The target is the bacterial RNA-binding protein KhpA.

Target sequence: MEDLIRFIAENLTGDPDSIEVESYERSGTTVYELRVPASDMGRVIGRHGRMAAAIRRVINAAPLAAGQRCILDIEEAA

Starting minibinder: DIARDIRLAEKVAKILEPQVEAAKSYMDPEIIDEFQEYIKNAKTPKQKIVYTLAYEIMIKSENGEDLSIINELIKEVMQ

Here is the predicted structure of the unmutated complex.
Amino acid sequence: MEDLIRFIAENLTGDPDSIEVESYERSGTTVYELRVPASDMGRVIGRHGRMAAAIRRVINAAPLAAGQRCILDIEEAA
Amino acid sequence: DIARDIRLAEKVAKILEPQVEAAKSYMDPEIIDEFQEYIKNAKTPKQKIVYTLAYEIMIKSENGEDLSIINELIKEVMQ
């Protein structure tokens, strides 16, 4: 899952070395934290958040066979 | 590698093509224009694949269609 999120973010931004992905468990849900530079946030979020919505749908469809719910948090890197 | 990525981009685009035609009757034209612009401006075959898949997901979500084909394409891209 982290590799998928990283793959998507790298190819949306064109900046693979600046992408950070971390995960943790919370109440039976896996939370993925995606950190991107401020300059790349627009490409990851998309207009009206449409790109982020698409990414979230991808990651939630991928783990459905395993029955796991996933949350994607998109954050600005320092 | 790049030839494979180009073939995958073409495969994904062909899956999208009939969906775009149908989507013109019910999707917000602003959304259509936004994602078509992303695809047009893609700089690499992999970037084009990602944008095209995101567009297909938006279309299928609007019409309530199943996302299983998109998951299979993602697995193929990630191998």
């Amino acid at each position: 899952m982290e590799d998928l999120i990283r793959f998507i973010a790298e190819n949306l931004t064109g900046d693979p070395d600046s992408i950070e992905v971390e995960s943790y468990e919370r109440s039976g849900t896996t939370v993925y934290e995606l950190r991107v530079p401020a300059s790349d946030m627009g490409r990851v979020i998309g207009r009206h958040g449409r790109m982020a919505a698409a990414i979230r749908r991808v990651i939630n469809a991928a783990p459905l066979a395993a029955g796991q719910r996933c949350i994607l948090d998109i954050e600005e890197a320092a | 590698d790049i030839a494979r990525d180009i073939r995958l981009a073409e495969k994904v685009a062909k899956i999208l093509e009939p969906q775009v035609e149908a989507a013109k009757s019910y999707m917000d034209p602003e959304i259509i224009d936004e994602f078509q612009e992303y695809i047009k401006n893609a700089k690499t075959p992999k970037q084009k694949i990602v944008y095209t898949l995101a567009y297909e997901i938006m279309i299928k979500s609007e019409n309530g269609e199943d996302l299983s084909i998109i998951n299979e394409l993602i697995k193929e891209v990630m191998q």

All structures here are modelled, and computation alone decides whether a change strengthens, weakens or maintains binding.

The binder substitution p.Tyr38Asn scores below the starting design, which remains the reference. Tyr38, in helix 2, rests against target Met51, whereas asparagine makes no lasting contact. The short polar amide is probably a poor replacement for a ring covering a hydrophobic side chain.

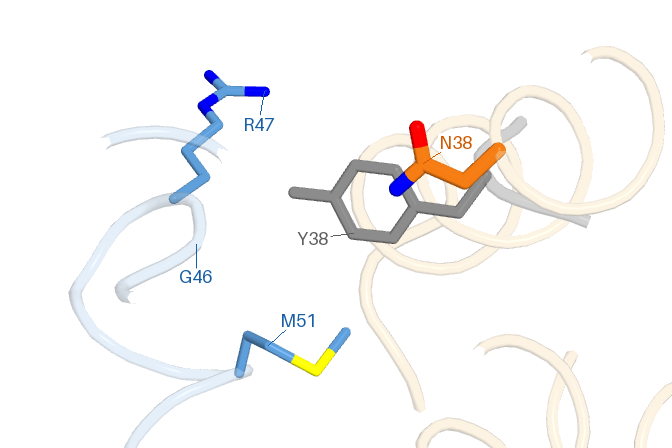
Substitution p.Tyr38Asn with target Gly46, Arg47 and Met51, showing the old side chain in gray, the new in orange and the target in blue. Only one of the repeated predictions is pictured each time, with dashes for its possible hydrogen bonds; the text counts only contacts that most of the models share.

Combining p.Ile31Gln, p.Glu34Trp, p.Ser61Glu and p.Ile74Tyr is strongly disfavored by the calculation, and the mutant cannot be placed reliably. In the reference, binder Ile31 and Glu34 meet target Arg50, Ser61 hydrogen-bonds to target Arg57, and Ile74 lies against target Leu4 and Val58. Tryptophan cannot reproduce the Glu34 salt bridge, although any of the four changes could contribute.

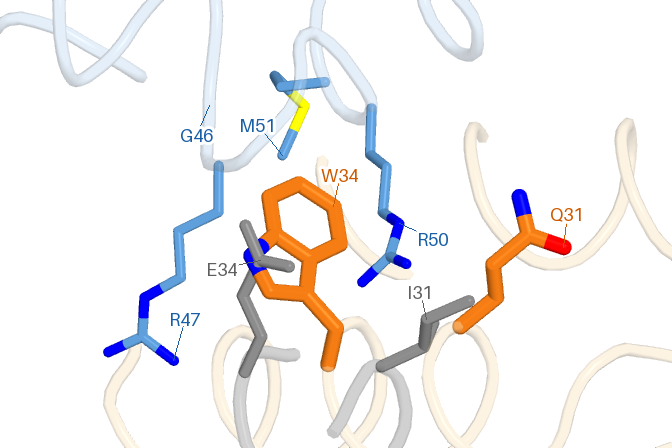
Substitutions p.Glu34Trp and p.Ile31Gln with target Gly46, Arg47, Arg50 and Met51.

The mutant carrying p.Ile31Val, p.Gln47Glu, p.Ala54Thr and p.Ser61Val scores below the reference. Binder Val31 still reaches target Arg50, but Glu47 trades a hydrogen bond to the backbone of target Asn11 for a salt bridge with target Arg43. Binder Thr54 shifts from target Met51 to target Ala54, which binder Ile57 no longer contacts, and Val61 cannot hydrogen-bond to target Arg57. The new charge pair apparently fails to offset these losses.

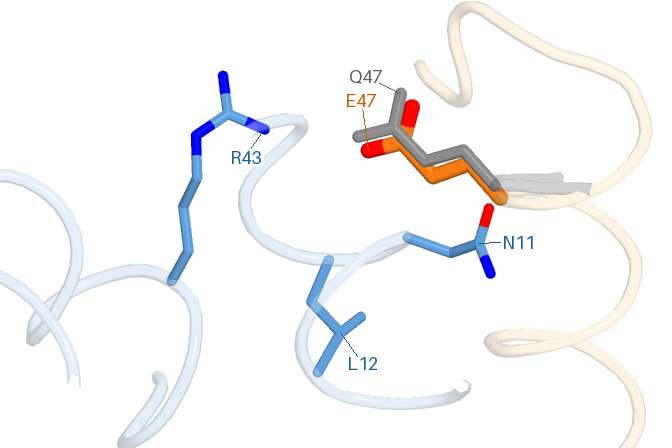
Substitution p.Gln47Glu with target Asn11, Leu12 and Arg43.

Together, p.Asp28Glu, p.Ile31Val, p.Ala54Lys and p.Ser61Trp are predicted to be severely damaging, leaving no dependable model of the complex. Binder Asp28 lies in a loop with no steady target contact, but Ala54 and Ser61 of helix 3 face target Met51 and Arg57, respectively. Much larger side chains there may crowd the interface.

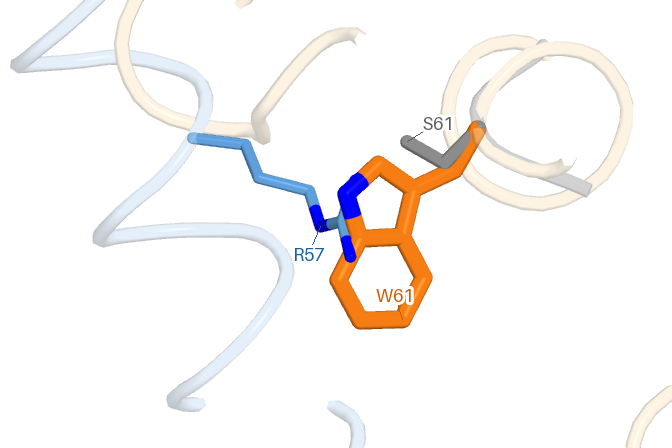
Substitution p.Ser61Trp, overlaid on the earlier design's pose, with target Arg57.

The calculation favors p.Lys46Arg, p.Glu56Met and p.Asn71Gln as a set, and this mutant becomes the reference. Binder Arg46 lies against target Phe7 and Asn11, which lysine only grazes. In helix 4, the longer Gln71 keeps the hydrogen bond to the backbone of target Ala61 and reaches target Pro63, as binder Ile74 now does too. Position 56 has no steady target contact in either form. Wider coverage plausibly explains the gain.

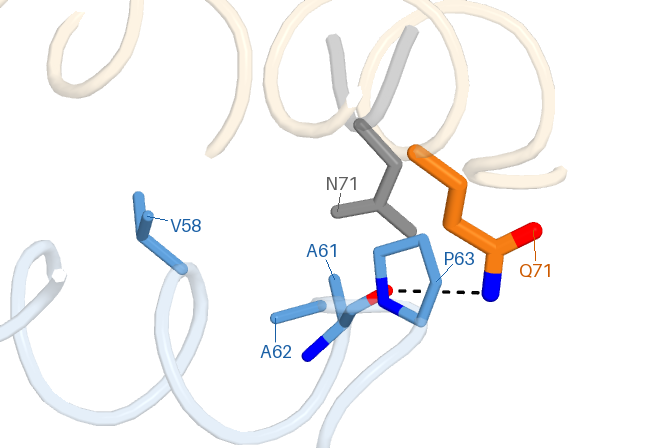
Substitution p.Asn71Gln with target Val58, Ala61, Ala62 and Pro63.

With p.Arg46Glu, p.Leu53Ile, p.Ile57Leu and p.Ile74Val, the design scores far below the reference, and its placement is uncertain. Besides reversing the charge beside target Phe7, this set reshapes three binder side chains around target Val58. Even conservative exchanges may disturb a close hydrophobic fit, but their effects cannot be separated from the charge reversal.

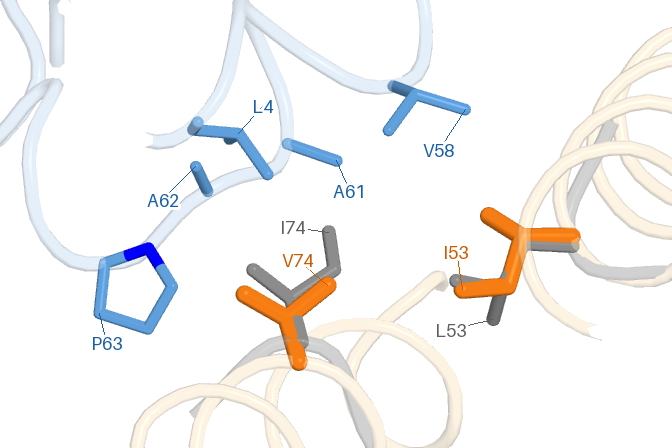
Substitutions p.Ile74Val and p.Leu53Ile, overlaid on the earlier design's pose, with target Leu4, Val58, Ala61, Ala62 and Pro63.

The combination of p.Arg46Phe, p.Tyr51Arg, p.Leu53Phe and p.Leu67Val is heavily disfavored and yields no trustworthy binding geometry. Binder Tyr51 normally covers target Leu12 and Met51, a nonpolar patch likely to suit arginine poorly. The other substitutions alter side chains near target Phe7, Val58 and Ala61 and may add to the cost.

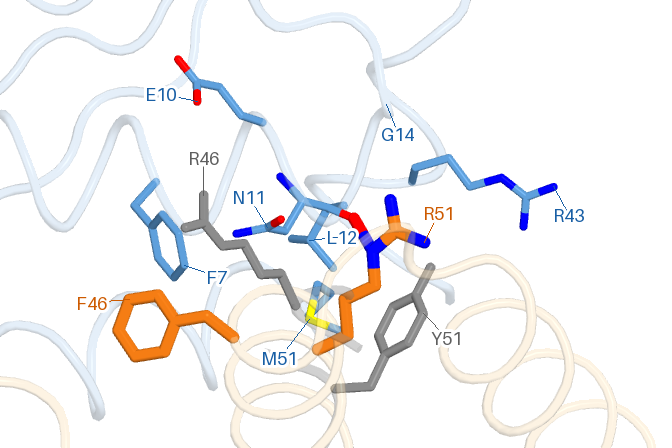
Substitutions p.Arg46Phe and p.Tyr51Arg with target Phe7, Glu10, Asn11, Leu12, Gly14, Arg43 and Met51.

Introducing p.Glu30Ala, p.Phe35Tyr, p.Arg46His and p.Met58Lys is predicted to be very damaging, with no reliable pose. In the reference, binder Glu30 grazes target Arg47 and Arg50, Phe35 contacts target Arg50 and Met51, and Met58 contacts target Ala54. Removing an acid and adding a lysine near this basic surface may be unfavorable, as may shortening binder residue 46.

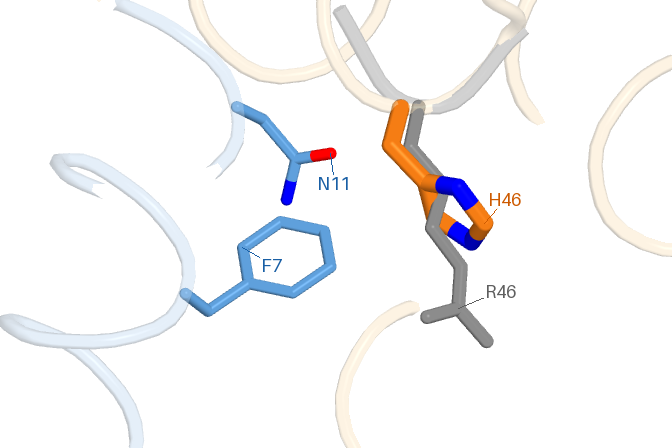
Substitution p.Arg46His, overlaid on the earlier design's pose, with target Phe7 and Asn11.

On its own, p.Leu67Thr is predicted to be tolerated, scoring about level with the reference, and is not carried forward. This binder loop residue goes from resting on target Ala61 to merely brushing it, suggesting that the contact contributes little.

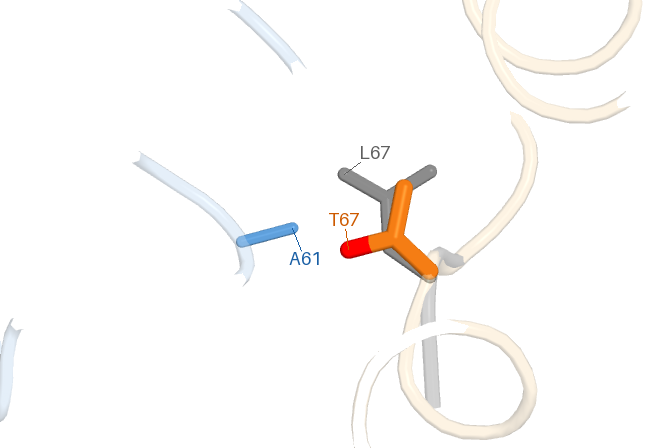
Substitution p.Leu67Thr with target Ala61.

The substitutions p.Glu30Lys, p.Glu34Asn and p.Gln47Asn together score far below the reference, and the mutant has no convincing placement. Binder helix 2 loses two acids and gains a positive charge near target Arg47 and Arg50, which could turn attraction into repulsion. The shorter binder Asn47 may also miss the backbone of target Asn11.

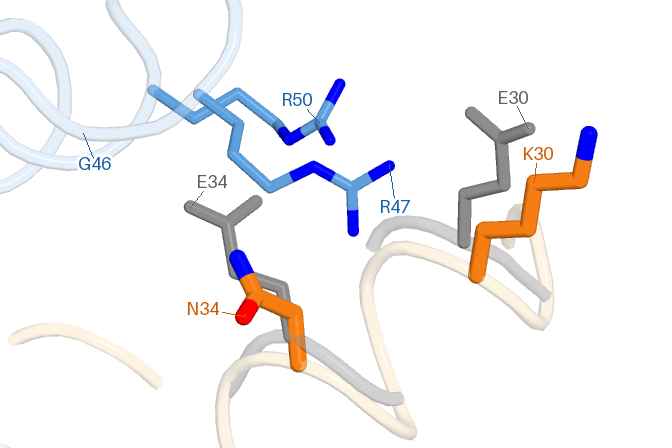
Substitutions p.Glu34Asn and p.Glu30Lys, overlaid on the earlier design's pose, with target Gly46, Arg47 and Arg50.

A mutant with p.Glu30Asp, p.Phe35His, p.Val50Ser and p.Ile57Arg is sharply disfavored, and its position on the target is unresolved. In the reference, binder Val50 sits against target Phe7, Ile8 and Leu12, and binder Ile57 against target Ala54, Arg57 and Val58. Polar replacements probably weaken this largely hydrophobic packing, and the new arginine would face another positive charge.

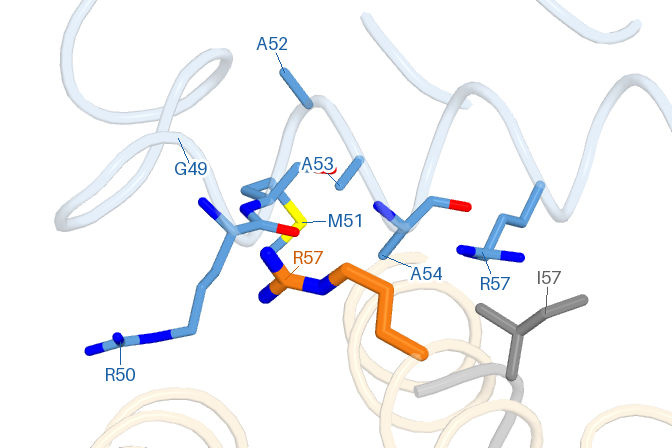
Substitution p.Ile57Arg, overlaid on the earlier design's pose, with target residues Gly49 through Ala54 and Arg57.

The single substitution p.Val50Ile is predicted to be advantageous and gives the new reference. Isoleucine meets the same target residues, Phe7, Ile8 and Leu12, and its extra carbon may fill the space better. Elsewhere, binder Glu37 gains a salt bridge and Tyr38 a backbone hydrogen bond with target Arg47, while some packing against target Met51, Ala62 and Pro63 is lost, so the benefit need not be local.

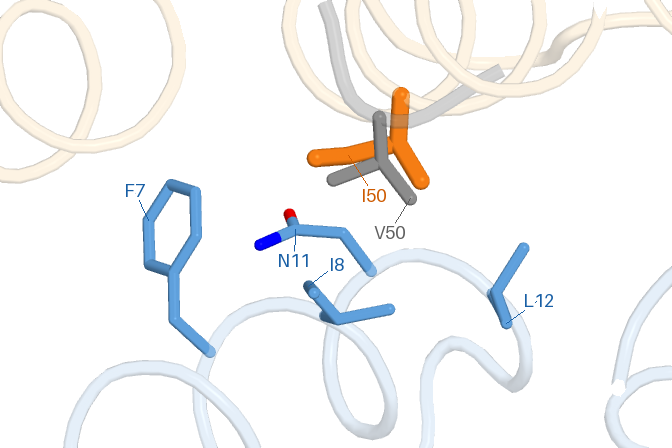
Substitution p.Val50Ile with target Phe7, Ile8, Asn11 and Leu12.

Applying p.Val12Phe, p.Glu21Lys, p.Lys48Phe and p.Ile50Val scores above that reference and replaces it. The first three positions make no steady target contact, and the restored binder Val50 keeps the same partners. Packing improves at target Val58, Ala62 and Pro63, but backbone hydrogen bonds to target Arg47 and Leu12 disappear. The contacts do not clearly explain the gain, though isoleucine is evidently dispensable in this background.

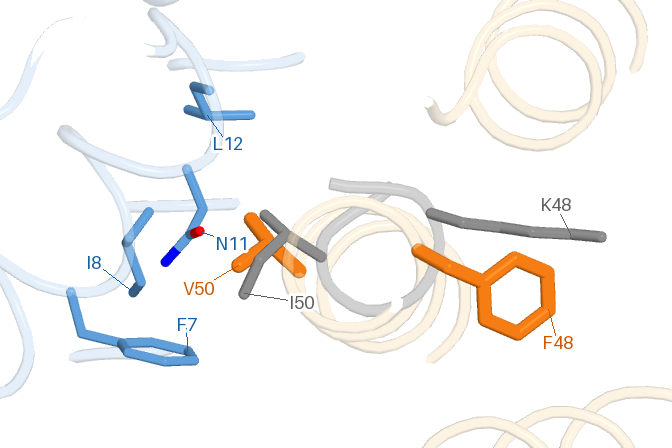
Substitutions p.Ile50Val and p.Lys48Phe with target Phe7, Ile8, Asn11 and Leu12.

The set p.Glu34Trp, p.Tyr51Lys, p.Leu53Lys and p.Met78Lys is predicted to be highly damaging. The binder adopts a different pose, in which none of these positions holds a target contact. The salt bridge to target Arg50 is gone, and lysines replace side chains that covered target Leu12, Met51, Val58 and Leu4. The cost of burying those charges may help drive the displacement.

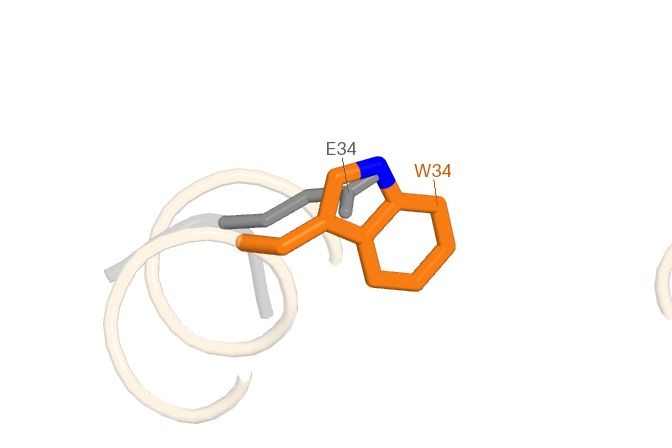
Substitution p.Glu34Trp, with the old binder overlaid on the new pose and no target residue near enough to draw.

Jointly, p.Glu10Arg, p.Gln36Glu, p.Thr52Ser and p.Val77Ile are favored by the calculation and are carried into the reference. Only binder position 77, in helix 4, steadily contacts the target, meeting Phe7 both before and after. Isoleucine may cover that ring more fully, but indirect effects of the other substitutions are equally possible.

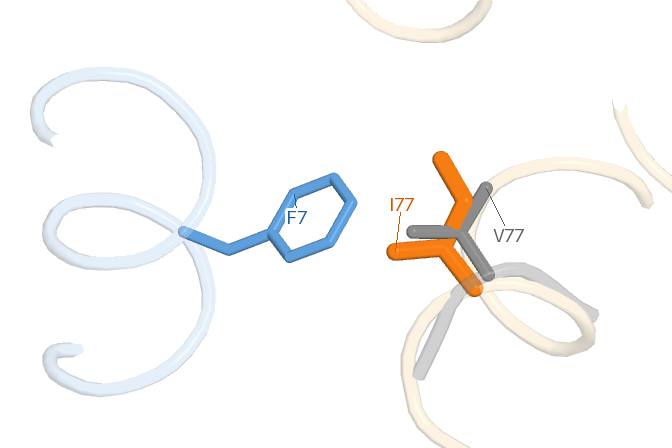
Substitution p.Val77Ile with target Phe7.

The mutant bearing p.Glu34Ala, p.Met58His, p.Lys75Arg and p.Ile77Val scores below the reference and is not retained. Binder Ala34 loses the salt bridge to target Arg50 and the hydrogen bond to the backbone of target Arg47. Binder His58 gives up packing on target Arg50 and Ala54, and binder Phe35 also leaves Arg50. Positions 75 and 77 keep their partners, target Pro63 and Phe7, so the losses around Arg50 are the likelier cause.

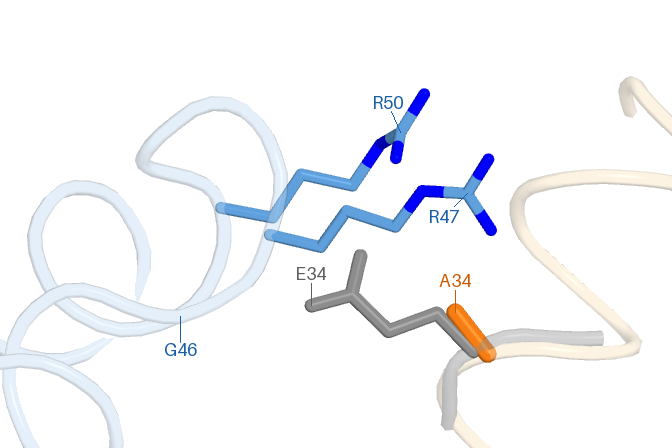
Substitution p.Glu34Ala with target Gly46, Arg47 and Arg50.

The best design is therefore the reference that acquired p.Glu10Arg, p.Gln36Glu, p.Thr52Ser and p.Val77Ile. It scores far above the starting design, and its interface is predicted with confidence.

Final sequence: DIARDIRLARKFAKILEPQVKAAKSYMDPEIIDEFEEYIKNAKTPRQFIVYSLAYMIMIKSENGEDLSIIQELIKEIMQ

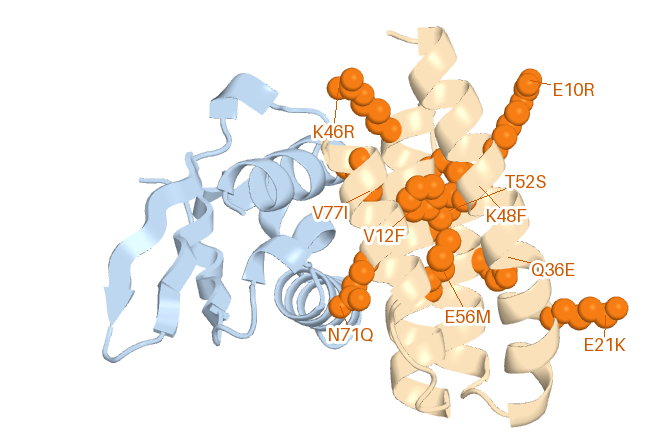
The final complex, with the target pale blue, the binder pale orange and side chains that differ from the start shown as orange spheres.

For KhpA, the predictions favor a hydrophobic binding face bordered by acids and hydrogen-bonding groups. On binder helix 3, this means valine or isoleucine at 50 for target Phe7, Ile8 and Leu12, tyrosine at 51 and a small alanine at 54 for target Met51, and nonpolar residues at 53, 57 and 58 along target Ala54 and Val58. Binder Ile74, Ile77 and Met78 extend the cover over target Leu4 and Phe7. On helix 2, binder Glu30 and Glu34 pair with target Arg50, Ile31 and Phe35 lie against it, and Tyr38 covers target Met51. Long polar side chains suit the edges, with binder Arg46 and Gln47 at target Asn11 and binder Gln71 at target Ala61 and Pro63.

The calculations argue against removing the acid at binder position 34, exchanging the ring at 38 for a small amide, enlarging positions 54 and 61, or placing charges on the hydrophobic face. Only positions 38, 50 and 67 are tested singly, so the other preferences are inferred from grouped substitutions.